# Designing a minibinder for an F5/8 type C domain-containing protein

The target is an F5/8 type C domain-containing protein from Protostomia.

Target sequence: MFDLALSEAGAQIILATSSDDKYPPENMIDGKDDTFWTTCGLYPQEFIIKFTSLVSINTIQISCYNVKKLKMEVSSDDNQAFKTLAEKELQPSDSAPQSEEISGRNVKAMNLRVVIESGYDHFCAVYKICVHGNAERS

Starting binder: EKYRASDPRFAALVLDFLKNDFGLTFLDADNYTVEVVPKGDYAYVKVTAKDGSSTRTYRLRGLKEYLERQ

Modelled complex:
């Protein structure tokens, strides 16, 4: 299984609701633990990862800060409506990043949409998102 | 630069892109206006509700390619 979300694997952030030149959304998929994307503005906040091909998602791991309600959605095509994969309410953390592992249930996806529906403060941050699974044969 | 939304057809195409490619199906030209600032491989698209209830900015990839296909 590979991390399908890595930018060096060809994955791209195709949409984000916040982008600061200092803390851009690509920081979530650069493979580094000490970079992050930070939000600015009202909830909800979201981003979309497009994979290089149709994939089967086994697990999603996310490391973040100040996130409360988190929703994961998938789309199997560029023009398909997103469908809900998972919803989580994360516990607050004062000194360490929040860490969650979410089952992908081997769903097929071209896109993963991550929606931060609410948080514990006016901003949140995402240090890293890893998507483990396999590329599908066409 | 050239993606400023003075043309109603341009605004509708941008909102269609957001709806079709990103699933933001609540966006429609009757209720929202757009402002586009291109920057390299992506664009900043500011979406403002005509009733004043919201404004949001999306950083998007693929808008130029979408418009060229239209």
């Amino acid at each position: 299984m590979f991390d399908l979300a890595l930018s060096e694997a060809g994955a791209q952030i195709i949409l984000a609701t916040s982008s600061d030149d200092k803390y851009p959304p690509e920081n979530m998929i650069d493979g580094k633990d000490d970079t992050f994307w930070t939000t600015c503005g009202l909830y909800p906040q979201e981003f979309i990862i497009k994979f290089t091909s149709l994939v089967s998602i086994n697990t999603i791991q996310i490391s973040c800060y100040n996130v409360k309600k988190l929703k994961m959605e998938v789309s199997s095509d560029d023009n398909q409506a997103f469908k809900t994969l998972a919803e989580k309410e994360l516990q607050p953390s004062d000194s360490a990043p929040q860490s969650e592992e979410i089952s992908g249930r081997n769903v097929k996806a071209m896109n993963l949409r991550v929606v931060i529906e609410s948080g514990y403060d006016h901003f949140c941050a995402v240090y890293k998102i890893c998507v483990h699974g396999n590329a599908e044969r066409s | 630069e050239k993606y400023r939304a003075s043309d109603p057809r341009f605004a509708a195409l941008v909102l269609d892109f957001l709806k079709n490619d990103f699933g933001l199906t609540f966006l429609d030209a009757d209720n929202y206006t757009v402002e586009v600032v291109p920057k390299g491989d992506y664009a900043y698209v500011k979406v403002t509700a005509k009733d004043g209830s919201s404004t949001r900015t999306y950083r998007l990839r693929g808008l130029k390619e979408y418009l060229e296909r239209q």

Every structure and effect described here is predicted, and none rests on a binding measurement.

## The binder's N-terminus and third strand

Problem 1. What is your best estimate: does Glu1Arg in the binder strengthen, weaken or preserve binding?

Solution. It roughly preserves binding, by this estimate. The substitution reverses a charge in the binder's N-terminal loop, but neither side chain keeps a contact with the target. The starting design remains the current lead.

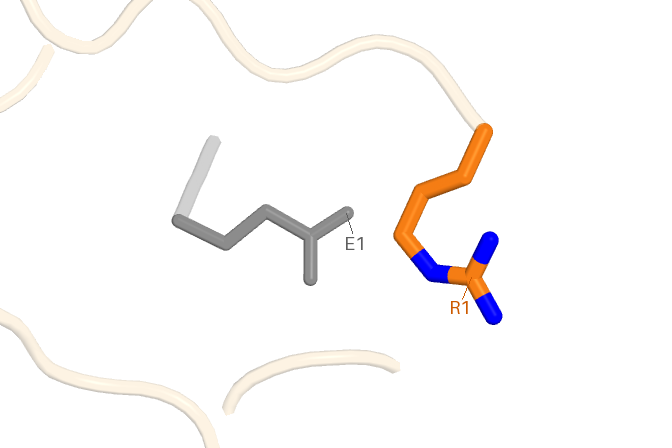
Glu1Arg, with the old binder laid onto the new pose, the old side chain gray and the new one orange; target residues, blue in close-ups, are too distant to appear. The close-ups each come from a single predicted structure, whose polar contacts are dashed; the text follows the consensus of the predictions, so the two can differ.

Problem 2. Is there any binding benefit from Tyr58Trp with Leu60Phe?

Solution. None: the pair is a large predicted liability. In the binder's third strand, Tyr58 rests against target Leu15 and Thr17, and Leu60 also meets that leucine. The variant cannot be placed reliably on the target. The larger side chains may crowd this patch, though their effects cannot be separated here. Neither is kept.

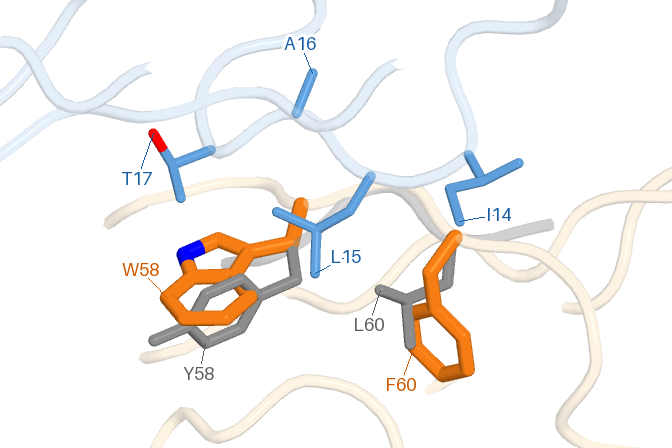
Tyr58Trp and Leu60Phe beside target Ile14, Leu15, Ala16 and Thr17.

Problem 3. What consequence do Gly23Arg and Arg59Asn have for binding?

Solution. Predicted binding becomes much weaker, and the lead stands. Binder Gly23, in a loop, only grazes target Arg113. Binder Arg59 does much more: its backbone hydrogen-bonds to that of target Ala16, and it lies against target Ser19 and Pro25 while forming a salt bridge with Glu26. The variant has no dependable pose. Losing that bridge could hurt, as could placing a positive charge near target Arg113.

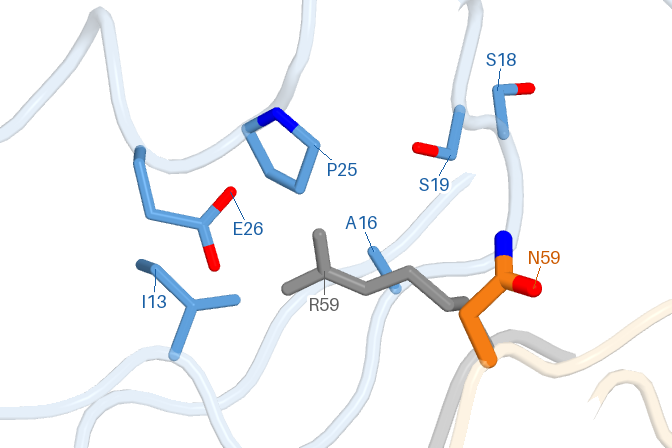
Arg59Asn, laid onto the earlier design's pose, near target Ala16, Ser19, Pro25 and Glu26.

Problem 4. Consider Leu60Ile. Does it raise, lower or preserve binding?

Solution. It raises predicted binding, and this variant becomes the current lead. Both side chains pack against target Leu15, but isoleucine branches closer to the backbone and generally favors strands, so it may steady the third strand while preserving the hydrophobic contact. The gain comes despite the loss of a salt bridge between binder Lys39 and target Asp21.

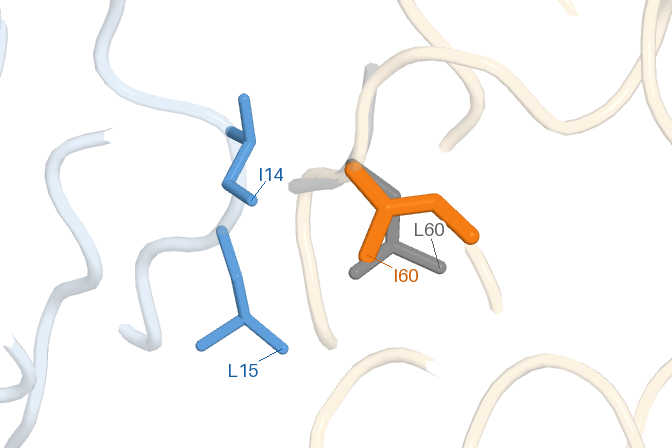
Leu60Ile beside target Ile14 and Leu15.

## The paired strands and neighboring target loops

Problem 5. Do Tyr44Val and Arg61Thr disrupt the binder's association with the target?

Solution. Yes, modelled association is severely disrupted, and both are set aside. Binder Tyr44, in the second strand, brushes target Ser19 and Asp21, whereas valine makes no lasting contact. Binder Thr61 retains arginine's backbone hydrogen bond and packing with target Ile14 but no longer reaches Gln12. Binder Arg56 also loses a hydrogen bond to the backbone of target Leu42. The shorter side chains may cover too little surface, even with the strands still paired.

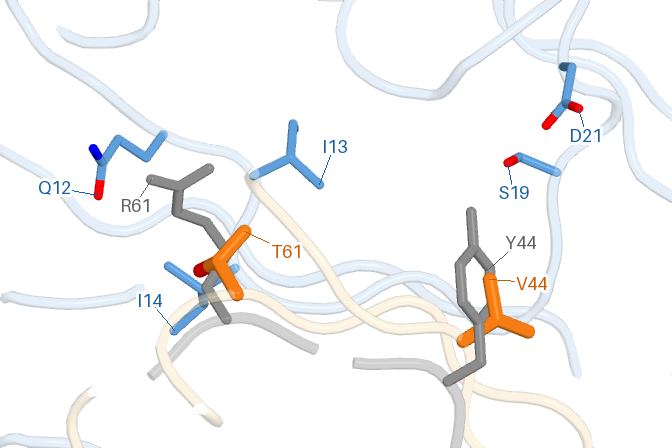
Arg61Thr and Tyr44Val with target Gln12, Ile14, Ser19 and Asp21.

Problem 6. Does Arg59Asn alone strengthen or weaken the complex?

Solution. It greatly weakens the predicted complex and is not kept. No trustworthy pose emerges, so this substitution is damaging even without its partner from round 3. Asparagine is short and neutral, and probably cannot replace either arginine's packing along target Ser19 and Pro25 or its salt bridge with Glu26.

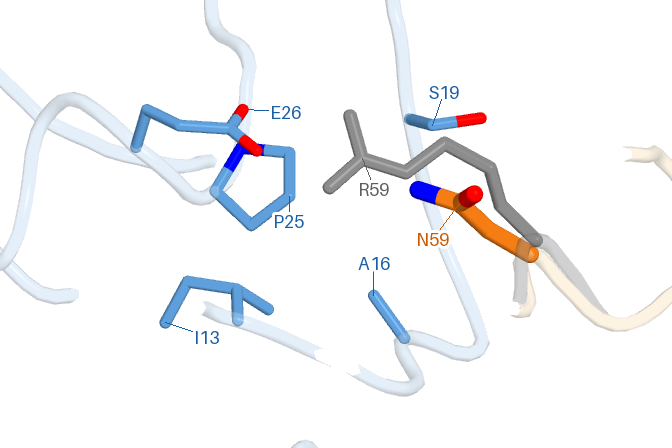
Arg59Asn, superimposed on the earlier design's pose, with target Ser19, Pro25 and Glu26.

Problem 7. Would you estimate that Phe22Leu with Arg59Lys strengthens, weakens or preserves binding?

Solution. The pair weakens it greatly, by this estimate, so the lead is unchanged. In the binder's first helix, Phe22 covers target Ile14, Leu15 and Ile48, while the smaller leucine misses Ile48. Binder Lys59 keeps the backbone bond to target Ala16, the Pro25 contact and the Glu26 salt bridge, but loses Ser19. Binder Arg61 gains its own bridge to target Glu26. Charge pairing thus seems unable to offset lost packing, although either substitution could be responsible.

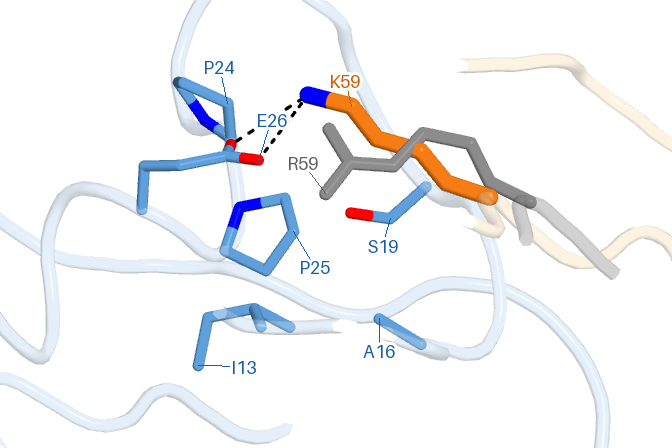
Arg59Lys near target Ala16, Ser19, Pro25 and Glu26.

Problem 8. Does any binding benefit come from Arg56Lys with Tyr58Gln?

Solution. No, they are a major predicted liability and are dropped. In the lead, binder Arg56 hydrogen-bonds to the backbone of target loop residues Leu42 and Pro44. The variant's placement is uncertain. Lysine lacks arginine's broad array of hydrogen-bond donors, and glutamine lacks the ring that tyrosine lays against target Leu15 and Thr17, so either contact could suffer.

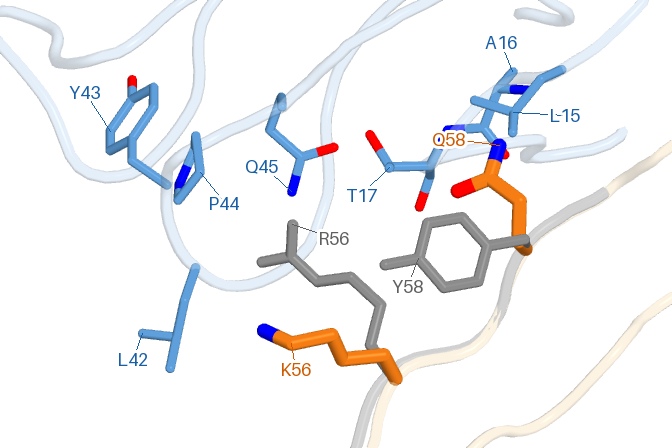
Tyr58Gln and Arg56Lys, laid onto the earlier design's pose, with target Leu15, Thr17, Leu42 and Pro44.

Problem 9. What happens to binding with Asn20Gly and Arg59Leu?

Solution. Computed binding becomes far weaker, and neither is carried forward. Binder Asn20 only skims target Asp78, Asn79 and Gln80, but glycine could loosen the first helix in which it sits. Leucine at binder position 59 offers nonpolar surface and no charge for target Glu26. Without a reliable pose, both explanations remain inferences.

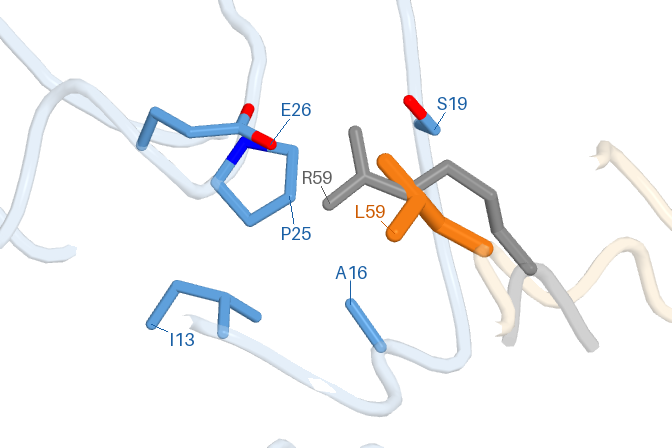
Arg59Leu with target Ala16, Ser19, Pro25 and Glu26.

Problem 10. Consider Arg56Phe with Arg59Phe. Is binding raised, lowered or preserved?

Solution. It is sharply lowered in the prediction, leaving the lead in place. Binder Phe56 loses the hydrogen bonds to the target loop. Binder Phe59 keeps the backbone bond and packs against target Ile13, Ala16, Pro25 and Glu26, but cannot form a salt bridge. Meanwhile, binder Tyr44 settles against target Ser19 and Asp21, hydrogen-bonding to the latter, and binder Tyr58 leaves target Leu15. The new contacts apparently do not repay those lost.

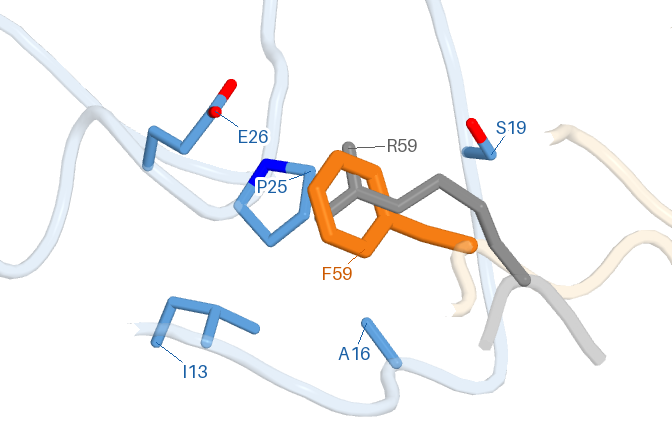
Arg59Phe among target Ile13, Ala16, Pro25 and Glu26.

Problem 11. Is association with the target disrupted by Thr57Leu and Tyr58Gln?

Solution. Yes, predicted association is badly disrupted, and the pair is discarded. Binder Thr57 has only glancing contact with target Ala16 and Thr17, while binder Tyr58 packs against target Leu15 and Thr17. As in round 8, a design carrying Gln58 finds no convincing pose. This points to the missing aromatic ring, but neither round isolates it.

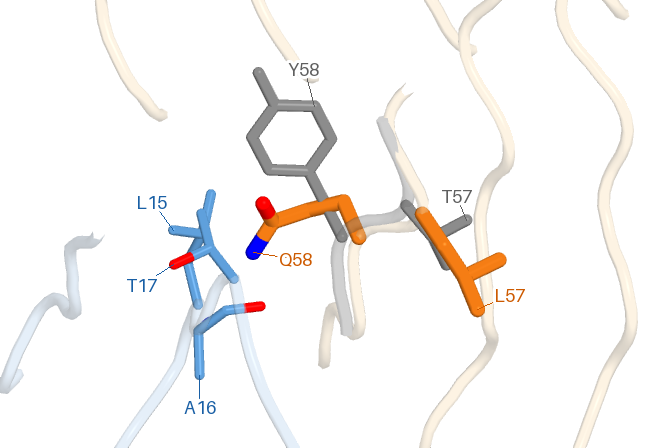
Tyr58Gln and Thr57Leu, overlaid on the earlier design's pose, beside target Leu15, Ala16 and Thr17.

Problem 12. Do Tyr44Met and Thr57Tyr strengthen or weaken the complex?

Solution. They weaken the modelled complex and are not adopted. Binder Met44 packs against target Ser19, while Tyr57 still only brushes target Ala16 and Thr17. Binder Arg59 gains a hydrogen bond to target Ser19, binder Arg61 trades packing with target Gln12 for a salt bridge with Glu26, and binder Arg56 loses its bond to target Leu42. The same two losses appear in round 5 and may outweigh the gains.

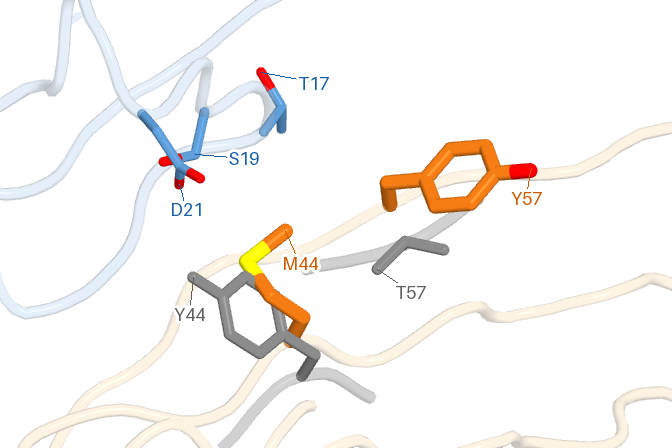
Thr57Tyr and Tyr44Met near target Thr17, Ser19 and Asp21.

Problem 13. By your estimate, do Tyr44Arg and Arg56Glu strengthen, weaken or preserve binding?

Solution. They weaken it greatly, by this estimate, and the lead holds. Arginine at binder position 44 might seem suited to nearby target Asp21, but the pose is too uncertain to show any pairing. Glutamate at binder position 56 cannot donate hydrogen bonds to the backbone oxygens of target Leu42 and Pro44, which plausibly contributes.

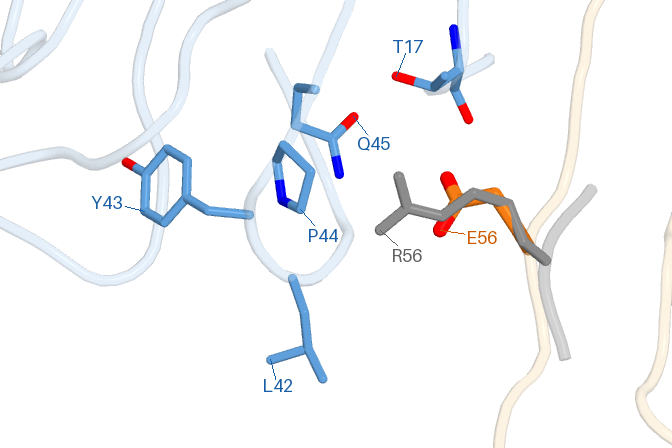
Arg56Glu beside target Leu42, Tyr43, Pro44 and Gln45.

## The rim and center of the interface

Problem 14. Is there any binding benefit from Phe26His with Tyr66Phe?

Solution. Yes, a predicted benefit, and both join Ile60 in the current lead. Binder position 26, in a loop, becomes more polar, while position 66, in the second helix, loses a hydroxyl. Neither holds a contact with the target before or after, so the contacts do not explain the gain.

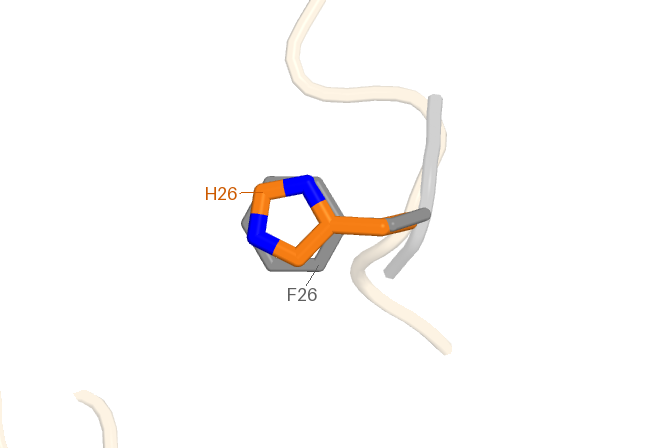
Phe26His, with no target residue near enough to draw.

Problem 15. What consequence do Tyr42Phe and Thr57Asp have for binding?

Solution. Predicted binding becomes stronger, and both enter the current lead. In the binder's second strand, Tyr42 hydrogen-bonds to target Glu26, whereas phenylalanine only grazes target Ile13 and Glu26. Binder Asp57, like threonine, lightly meets target Ala16 and Thr17. The hydrogen bond appears dispensable, but no new interaction clearly accounts for the improvement, and neither substitution can take sole credit.

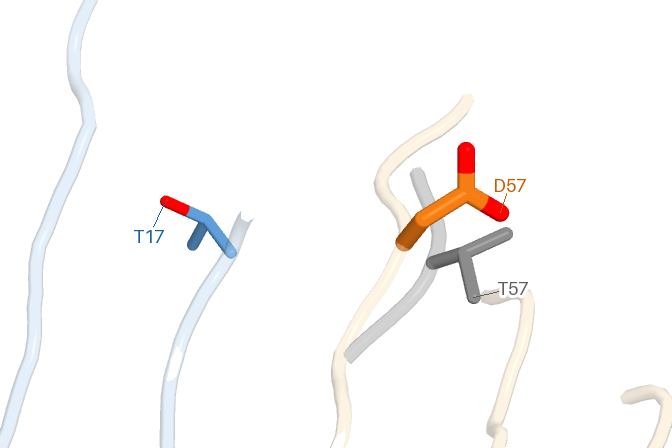
Thr57Asp next to target Thr17.

Problem 16. Consider Asp21Gly and Ile60Phe in the binder. Do they raise, lower or preserve binding?

Solution. They lower computed binding and are not retained. Binder Asp21 skims target Gln80, and glycine instead skims target Asp78 and Asn79. Binder Phe60 still meets target Leu15. Glycine may destabilize the first helix, or the ring may fit less well than isoleucine, which would agree with round 2.

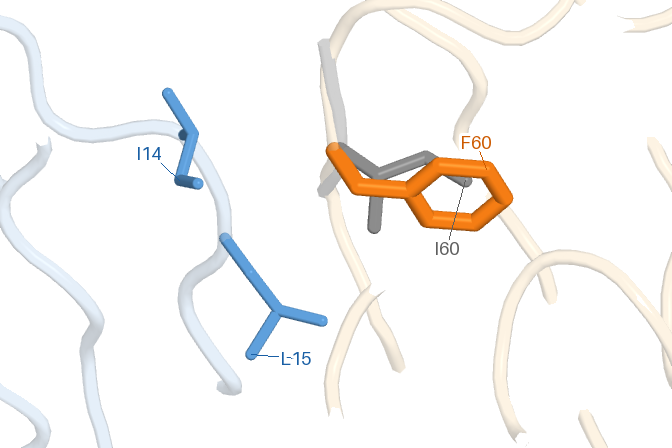
Ile60Phe beside target Ile14 and Leu15.

Problem 17. Do Arg9Glu and Pro38Phe disrupt association with the target?

Solution. No, predicted association is essentially unaffected, and the lead stays as it is. One substitution reverses a charge in the binder's first helix, and the other puts an aromatic ring in its first strand. Neither position engages the target in either design, which probably explains the tolerance.

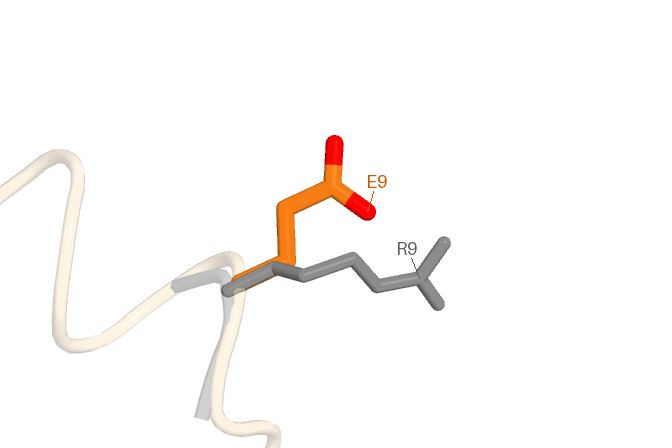
Arg9Glu, with no target residue within drawing range.

Problem 18. Do Glu1Arg and Asp21Asn in the binder strengthen or weaken the complex?

Solution. They do neither appreciably in the prediction, so they are not carried forward. Binder position 1 again has no stable partner, and position 21 exchanges a faint contact with target Gln80 for one with Asp78. Charge seems to matter little at these peripheral sites.

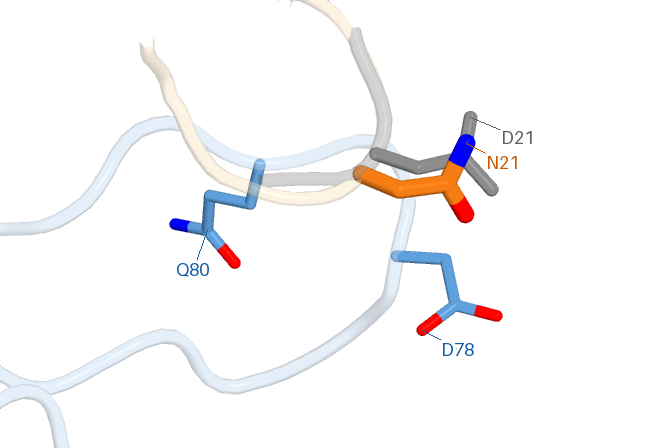
Binder Asp21Asn near target Asp78 and Gln80.

Problem 19. What is your best estimate for Tyr58Met with Arg59Tyr: is binding strengthened, weakened or preserved?

Solution. It is greatly weakened, by this estimate, and the lead stands. Binder Met58 still packs against target Leu15 and Thr17. Binder Tyr59 keeps the backbone bond and contacts target Ile13, Pro25 and Glu26, but loses Ser19 and replaces the salt bridge with a hydrogen bond. Binder Tyr44 gains packing with target Ser19 and a hydrogen bond to target Asp21, and binder Arg56 bonds to the backbone of target Leu42. However, binder Ile60 leaves target Leu15. Losing that contact and the charge pair may cost more than the additions return.

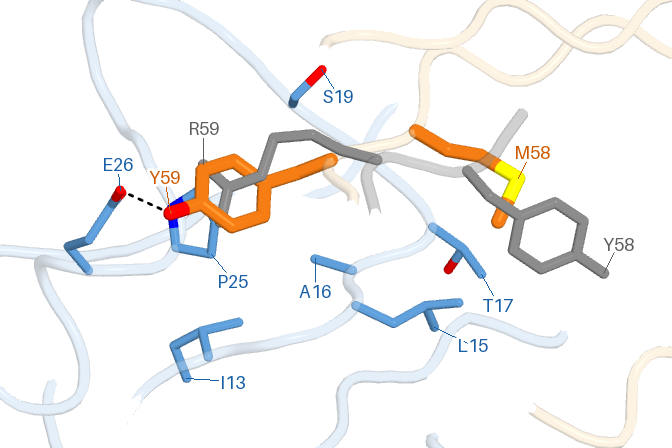
Arg59Tyr and Tyr58Met with target Leu15, Thr17, Pro25 and Glu26.

## What the target wants from a binder

The best design comes from round 15 and carries Phe26His, Tyr42Phe, Thr57Asp, Leu60Ile and Tyr66Phe. It is predicted to bind far better than the starting design, with a confidently modelled interface.

Final binder: EKYRASDPRFAALVLDFLKNDFGLTHLDADNYTVEVVPKGDFAYVKVTAKDGSSTRDYRIRGLKEFLERQ

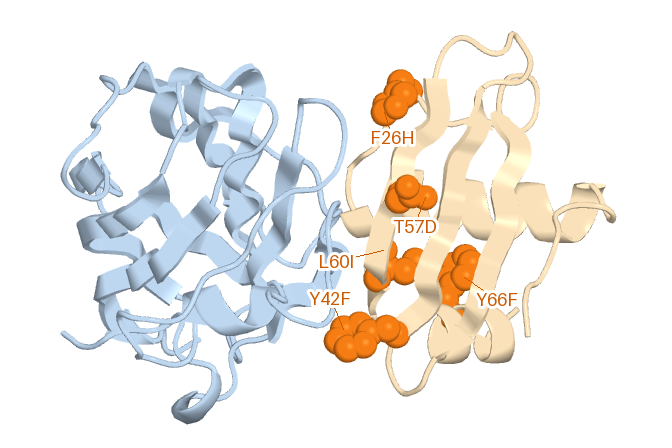
The whole final complex, with the target pale blue, the binder pale orange and side chains that differ from the start as orange spheres.

The predictions favor a binder strand that pairs with the target's, through backbone hydrogen bonds from binder Arg59 to target Ala16 and from binder Arg61 to target Ile14. Arginine at position 59 is the best-supported preference, combining packing against target Ser19 and Pro25 with a salt bridge to Glu26. Every design that replaces it fares far worse, though only asparagine is tested alone.

Around target Leu15, the predictions favor hydrophobic cover from binder Ile60, Tyr58 and Phe22, the last also reaching target Ile14 and Ile48. At either end of this stretch of strand, they favor long side chains: binder Arg56 donates a hydrogen bond to the backbone of target Pro44, and binder Arg61 lies along target Gln12 and Ile14. The evidence for positions 22, 56, 58 and 61 comes only from paired substitutions.

The changes to avoid are shortening or neutralizing these arginines, removing the rings at binder positions 22 and 58, and adding bulk at 58 and 60. Predicted gains come instead from a subtle change of shape at position 60 and from substitutions at or beyond the rim that leave the central contacts intact.